# A nanobody interface on an anti-sigma factor antagonist

The target was an anti-sigma factor antagonist from Mycobacteriaceae. Its site was a mostly helical surface, where leucine, isoleucine and valine side chains formed a nonpolar patch bordered by a glutamate and a loop arginine.

Target sequence: MGLLDIVRDVRDVAVVLRAEGDVDSSTADALMTALDAAVVEAQAHPARVLIVELDGVTYFGSAGLNALIGCAERGSAHGVAVRLVATNPEVTRPIEVTRLDSVLPPHRSVADALSSADGPQ

Starting nanobody (VHH): EVQLVESGGGLVQPGGSLRLSCAASGFSIKYRFMSWVRQAPGKGLEWIGRIDIAGDTDYNPSLKSLVTISRDNSKNTLYLQMNSLRAEDTATYYCARNGFPGDEIEYWGQGTTVTVSS

All structures and binding outcomes were computed from modelled complexes, and none was measured. Each design was made from the best so far, the incumbent, and compared with it. Numbering is sequential along each chain and follows no antibody scheme.

## CDR1 beside target Glu73

The mutation S28I replaced a CDR1 serine that lay against target Glu73 and formed a backbone hydrogen bond with it. Predicted affinity increased greatly, and this design became the incumbent. Ile28 kept both interactions and reached target Ala77, while binder Tyr31, Ile53 and Pro101 gained contacts with target Ser76, Ile69 and Leu65, respectively. The larger nonpolar side chain probably buried more surface and helped seat the loops.

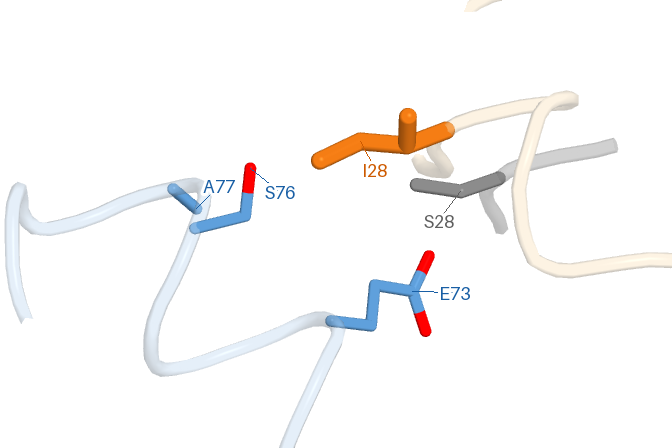
S28I is shown with target Glu73, Ser76 and Ala77, the old side chain in gray, the new in orange and target residues in blue. Each close-up shows one of several predicted models, with close polar atoms joined by dashes; the description keeps to bonds found in a majority of the models.

## The loops over the nonpolar patch

In CDR3, F100L exchanged a phenylalanine that rested on target Leu65, Ile69 and Thr98. Predicted binding was essentially unchanged, and the incumbent stayed. The leucine retained Leu65 and Ile69 but not Thr98, suggesting that an aliphatic group could do much of the ring's work.

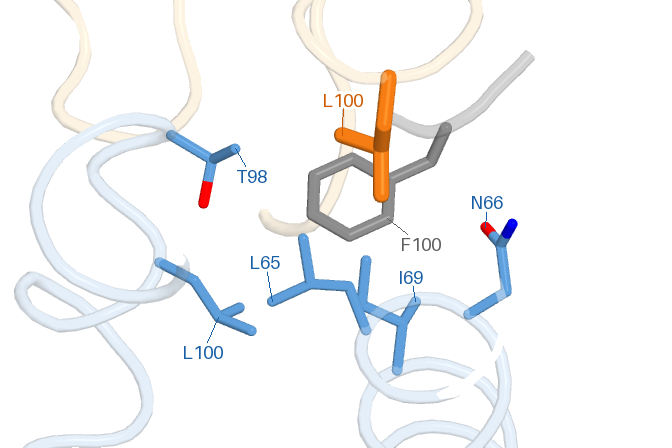
F100L is shown with target Leu65, Asn66, Ile69 and Thr98.

I53P altered a CDR2 isoleucine in contact with target Ile69, Arg99 and Leu100. The design was predicted to bind more tightly and was carried forward. Pro53 kept the latter two contacts. Some CDR1 contacts disappeared, including that with target Ala77, but binder Phe33, Asp52 and Phe100 gained packing against target Thr98, Arg99 and Asn66, respectively. Proline restricts the backbone and may have held CDR2 in a suitable shape.

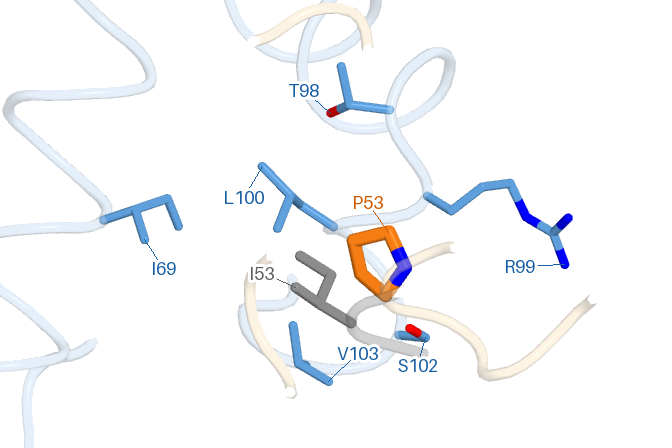
I53P is shown with target Ile69, Thr98, Arg99 and Leu100.

F100L+P101F changed two CDR3 neighbors. Phe100 had covered target Leu65, Asn66, Ile69, Thr98 and Leu100, whereas Pro101 only grazed Thr98. The pair was favored by the calculation and entered the incumbent. The new leucine met target Ser62, Leu65 and Asn66, and Phe101 covered Val97 and Thr98, so the loop plausibly gained by spreading over more surface. Neither mutation was tested alone in this background, so the credit belonged to the pair.

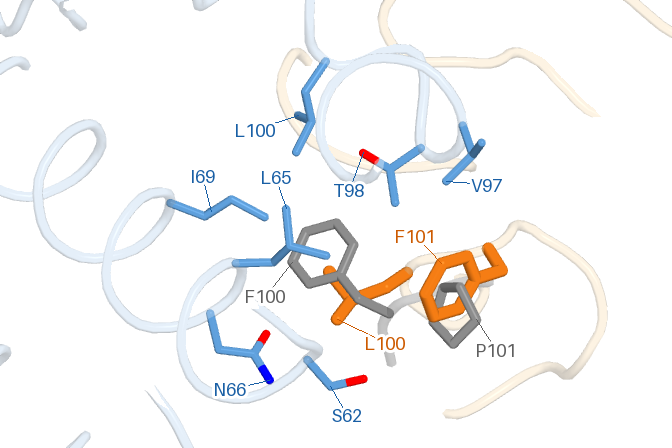
F100L+P101F is shown with target Ser62, Leu65, Asn66, Val97 and Thr98.

P53A+F101R replaced both the proline against target Arg99 and Leu100 and the phenylalanine against Val97 and Thr98. Predicted binding was much weaker, and the pair was discarded. Both new side chains made only glancing contact, and binder Ala54 lost a backbone hydrogen bond to target Ser102. A looser CDR2, a charge beside nonpolar Val97, or both could have been responsible.

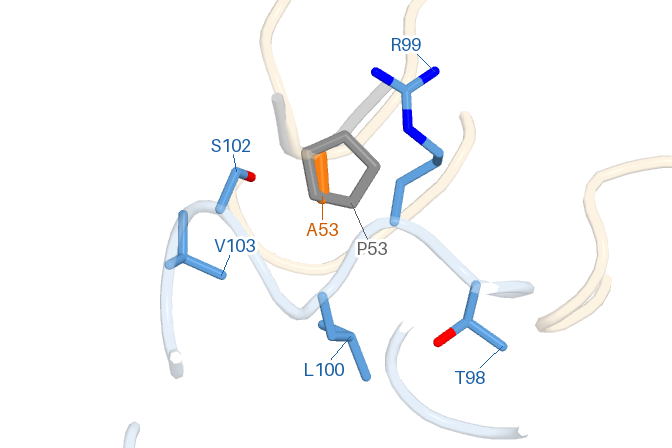
P53A is shown with target Arg99, Leu100, Ser102 and Val103.

Y31N substituted a CDR1 tyrosine nestled among target Ile69, Ala72, Glu73, Leu100, Val103 and Leu104. The design was expected to be a far weaker binder and was set aside. No reliable bound arrangement emerged, presumably because a small polar amide could not replace a ring among so many nonpolar groups.

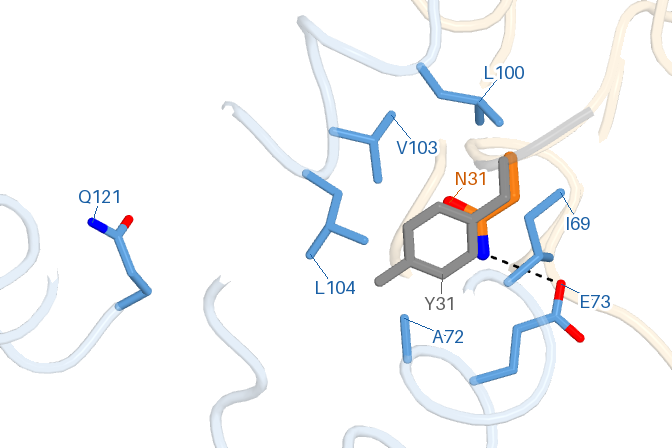
Y31N is shown with target Ile69, Ala72, Glu73, Leu100 and Val103.

P53W put tryptophan in place of the proline adjoining target Arg99 and Leu100. Predicted affinity decreased sharply, so Pro53 remained. The complex could not be modelled with confidence. The indole may have been too bulky, and the backbone restraint was also gone.

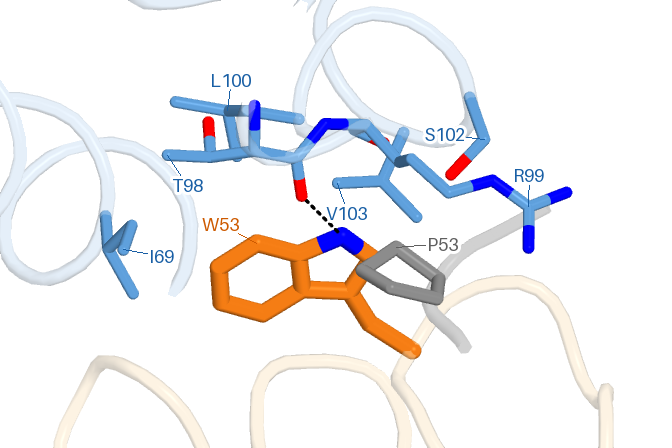
P53W is shown with target Ile69, Arg99, Leu100 and Val103.

Y31T placed threonine where the tyrosine had spanned the patch from target Ile69 to Leu104. It was strongly disfavored by the calculation and was dropped. Thr31 reached only Ile69, and binder Pro53 lost its contact with target Leu100. A new hydrogen bond from binder Arg32 to target Asn66 apparently could not make up for the lost packing.

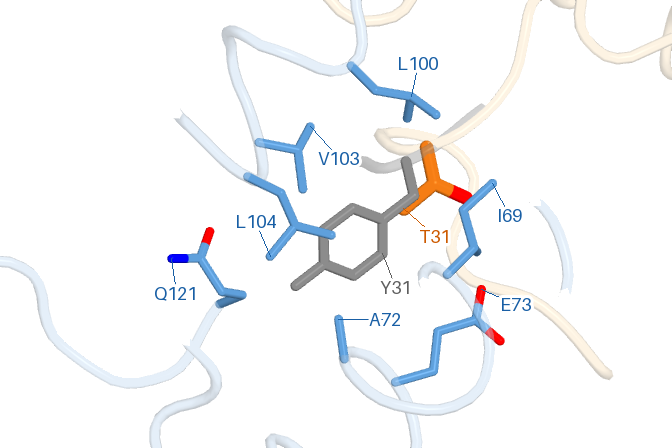
Y31T is shown with target Ile69, Leu100, Val103 and Leu104.

## The charged borders at target Arg99 and Glu73

D56R reversed the charge of a CDR2 aspartate that formed a salt bridge with target Arg99. The design was predicted to bind more weakly, and Asp56 was retained. Arg56 sat close to Arg99, probably turning attraction into repulsion, and the backbone hydrogen bond between binder Ala54 and target Ser102 was lost.

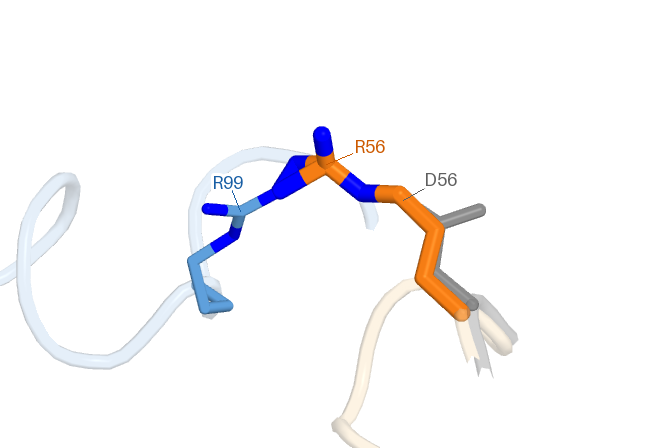
D56R is shown with target Arg99.

F33Y added a hydroxyl to a CDR1 ring that touched target Thr98 and Arg99. Predicted affinity stayed about level, leaving Phe33 in place. Tyr33 lay against Thr98 and hydrogen-bonded to its backbone, but no longer leaned on Arg99. The bond may merely have offset that loss and the cost of removing water from the hydroxyl.

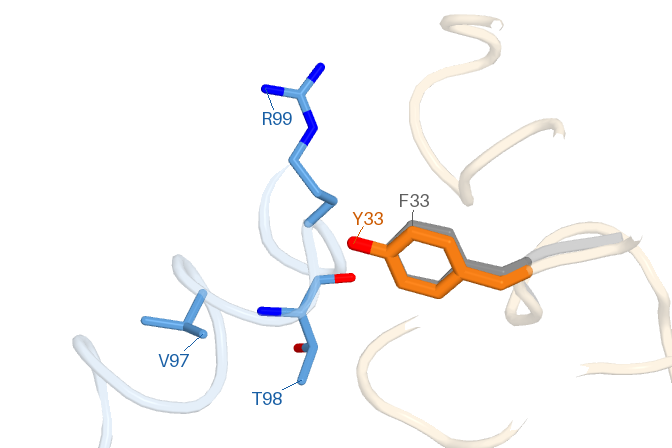
F33Y is shown with target Val97, Thr98 and Arg99.

R32N exchanged the CDR1 arginine that formed a salt bridge with target Glu73. Predicted binding was weaker, and the mutation was not kept. The shorter, neutral asparagine scarcely reached Glu73, and the bond between binder Ala54 and target Ser102 again disappeared. Loss of the charge pair was the likeliest cause.

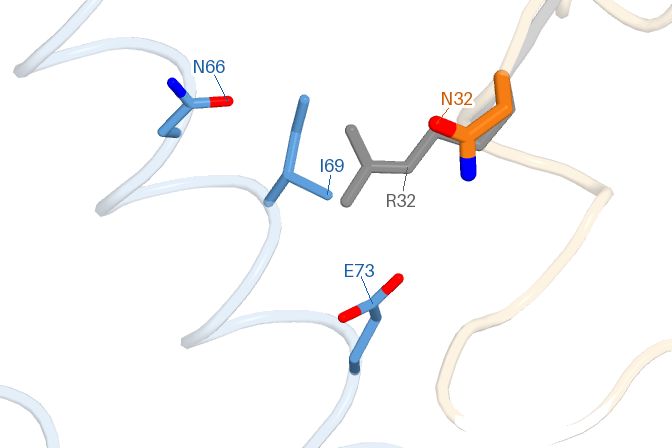
R32N is shown with target Asn66, Ile69 and Glu73.

## CDR3 and CDR2 around target Leu100

L100W enlarged the CDR3 leucine lying on target Ser62, Leu65 and Asn66. The design was expected to be a stronger binder and became the incumbent. Trp100 kept those partners, added target Ile69 and Leu100, and hydrogen-bonded to Asn66. An indole offers a broad nonpolar face and an NH donor, which seemed to suit this mixed surface, although binder Tyr31 lost target Leu104 and binder Phe33 lost target Arg99.

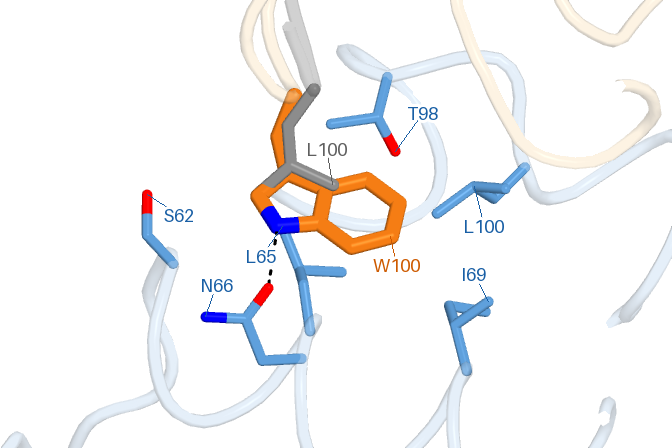
L100W is shown with target Ser62, Leu65, Asn66, Ile69 and Leu100.

D52S+P53N changed two CDR2 residues, an aspartate that packed and paired its charge with target Arg99, and the proline against target Arg99 and Leu100. Predicted affinity decreased steeply, and the incumbent stood. The binder could not be placed reliably. A salt bridge and a backbone restraint had been removed together, so their effects could not be separated.

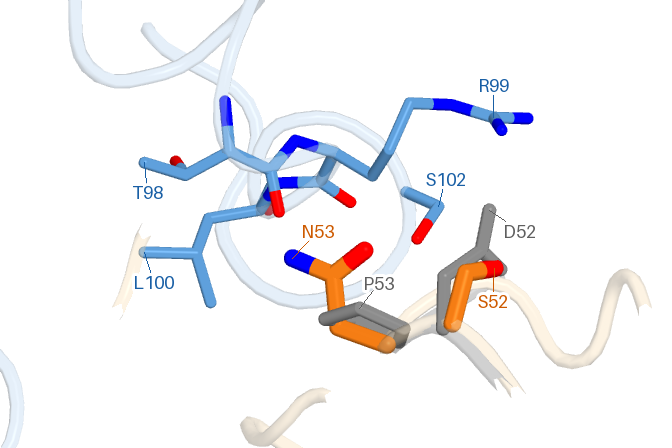
D52S+P53N, laid onto the earlier design's pose, is shown with target Thr98, Arg99, Leu100 and Ser102.

P53H introduced an imidazole where proline met target Arg99 and Leu100. The design was predicted to bind far more weakly and was discarded. As with tryptophan, no dependable complex emerged, consistent with a position that needed a compact, constrained residue.

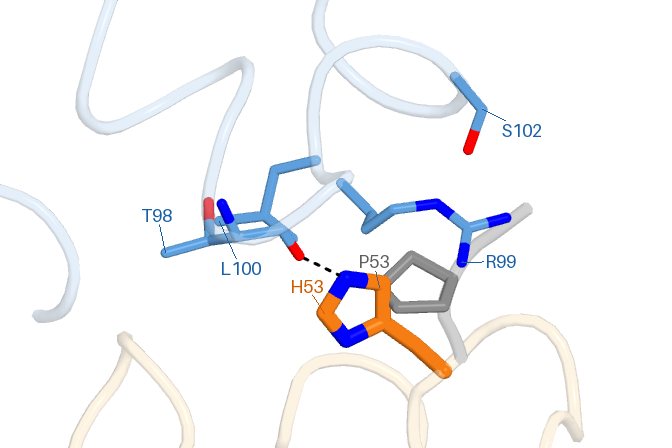
P53H is shown with target Thr98, Arg99, Leu100 and Ser102.

P53S put a small polar residue at the same contact with target Arg99 and Leu100. Predicted binding was much weaker, so proline stayed. Yet Ser53 kept both contacts and added a hydrogen bond to the backbone of target Thr98. The contacts did not explain the outcome, which may have reflected greater loop flexibility.

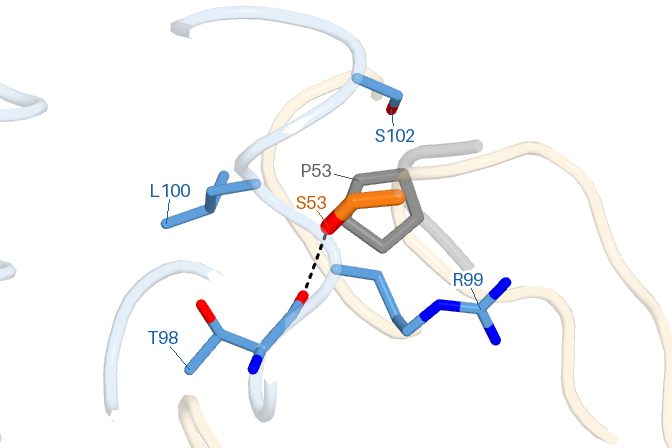
P53S is shown with target Thr98, Arg99, Leu100 and Ser102.

## The helical faces at target Val103 and Ile69

K30L replaced a CDR1 lysine that only brushed target Val103 and Gln121. Predicted affinity hardly moved, and Lys30 was kept. Leu30 settled against Val103, but this contact was perhaps too peripheral to matter.

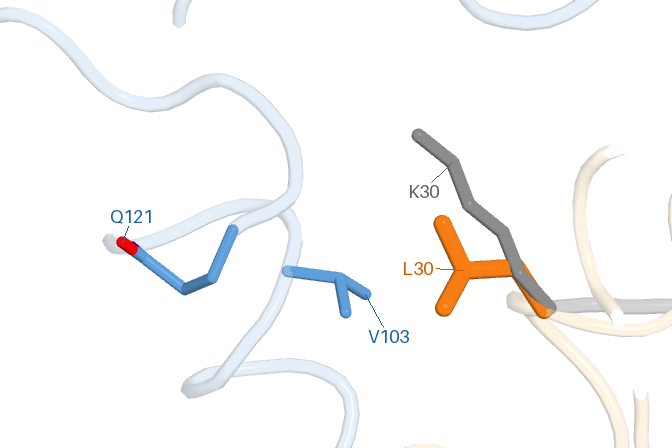
K30L is shown with target Val103 and Gln121.

W100F exchanged the CDR3 indole that covered target Ser62, Leu65, Asn66, Ile69 and Leu100 and hydrogen-bonded to Asn66. It was heavily disfavored by the calculation, and Trp100 remained. Phenylalanine still touched Leu65, Asn66 and Ile69 but lost the other contacts and the bond. Tryptophan's reach and polar NH thus appeared to matter more than aromatic character alone.

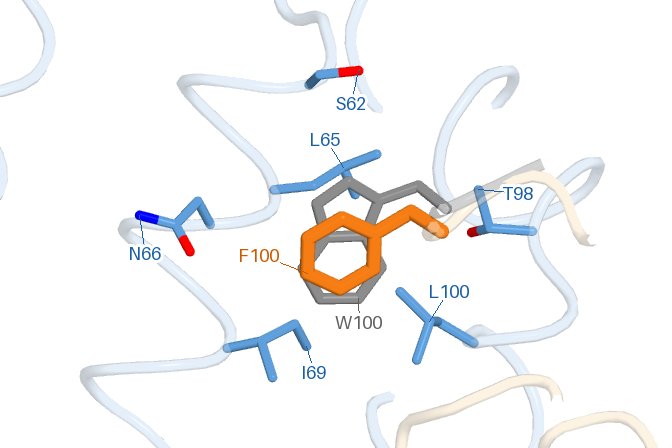
W100F is shown with target Ser62, Leu65, Asn66, Ile69 and Leu100.

Y31F removed the hydroxyl from the CDR1 ring resting on target Ile69, Glu73, Leu100 and Val103. Predicted binding was about the same, and the incumbent was unchanged. Phe31 preserved these contacts and added target Ala72. Taken with the asparagine and threonine designs, this suggested that the ring was the important part of Tyr31.

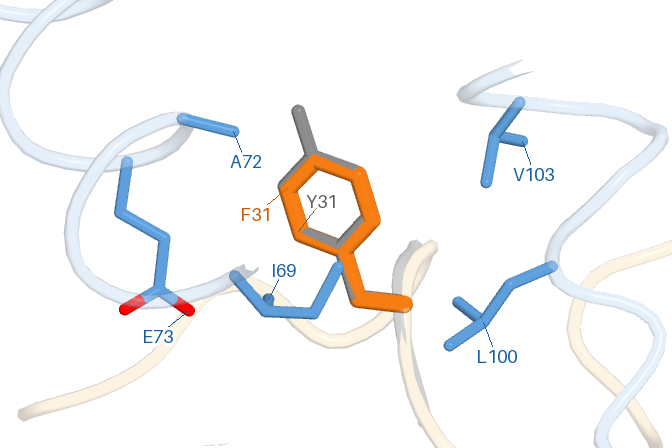
Y31F is shown with target Ile69, Ala72, Glu73, Leu100 and Val103.

## The interface as a whole

The best design carried S28I+I53P+F100W+P101F relative to the start. It was predicted to bind far more tightly than the starting nanobody, and its interface was modelled with confidence.

Final sequence: EVQLVESGGGLVQPGGSLRLSCAASGFIIKYRFMSWVRQAPGKGLEWIGRIDPAGDTDYNPSLKSLVTISRDNSKNTLYLQMNSLRAEDTATYYCARNGWFGDEIEYWGQGTTVTVSS

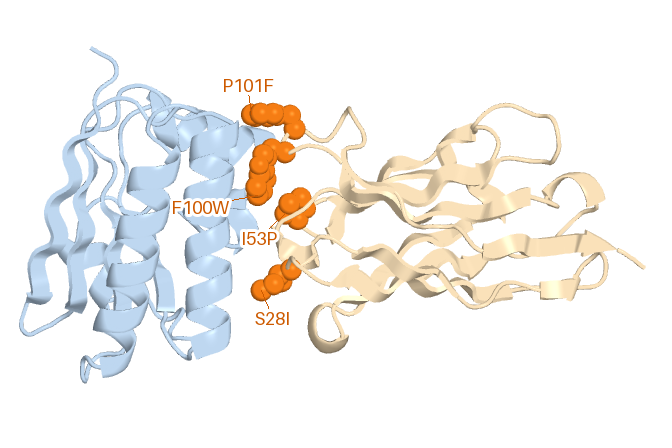
The whole final complex is shown with the target in pale blue, the binder in pale orange and side chains that differ from the start as orange spheres.

The predictions favored a binder that covered the nonpolar patch with rings: tyrosine or phenylalanine at position 31, and tryptophan at 100, where it could also hydrogen-bond to target Asn66. Phe101 extended that cover to target Val97 and Thr98, although its contribution was never isolated. Isoleucine was favored over serine at 28, and proline over every other residue tried at 53.

At the borders, the calculations preferred complementary charges. Binder Asp56 paired with target Arg99, as did Asp52, which was changed only alongside another mutation. Binder Arg32 near target Glu73 was preferred to asparagine, though its salt bridge was not among the final model's contacts.

The changes to avoid, by these predictions, were small polar residues at binder position 31, any replacement of Pro53, a positive charge at 56 and a smaller side chain in place of Trp100. Extra packing at 30 or an added hydrogen bond at 33 brought no clear predicted gain.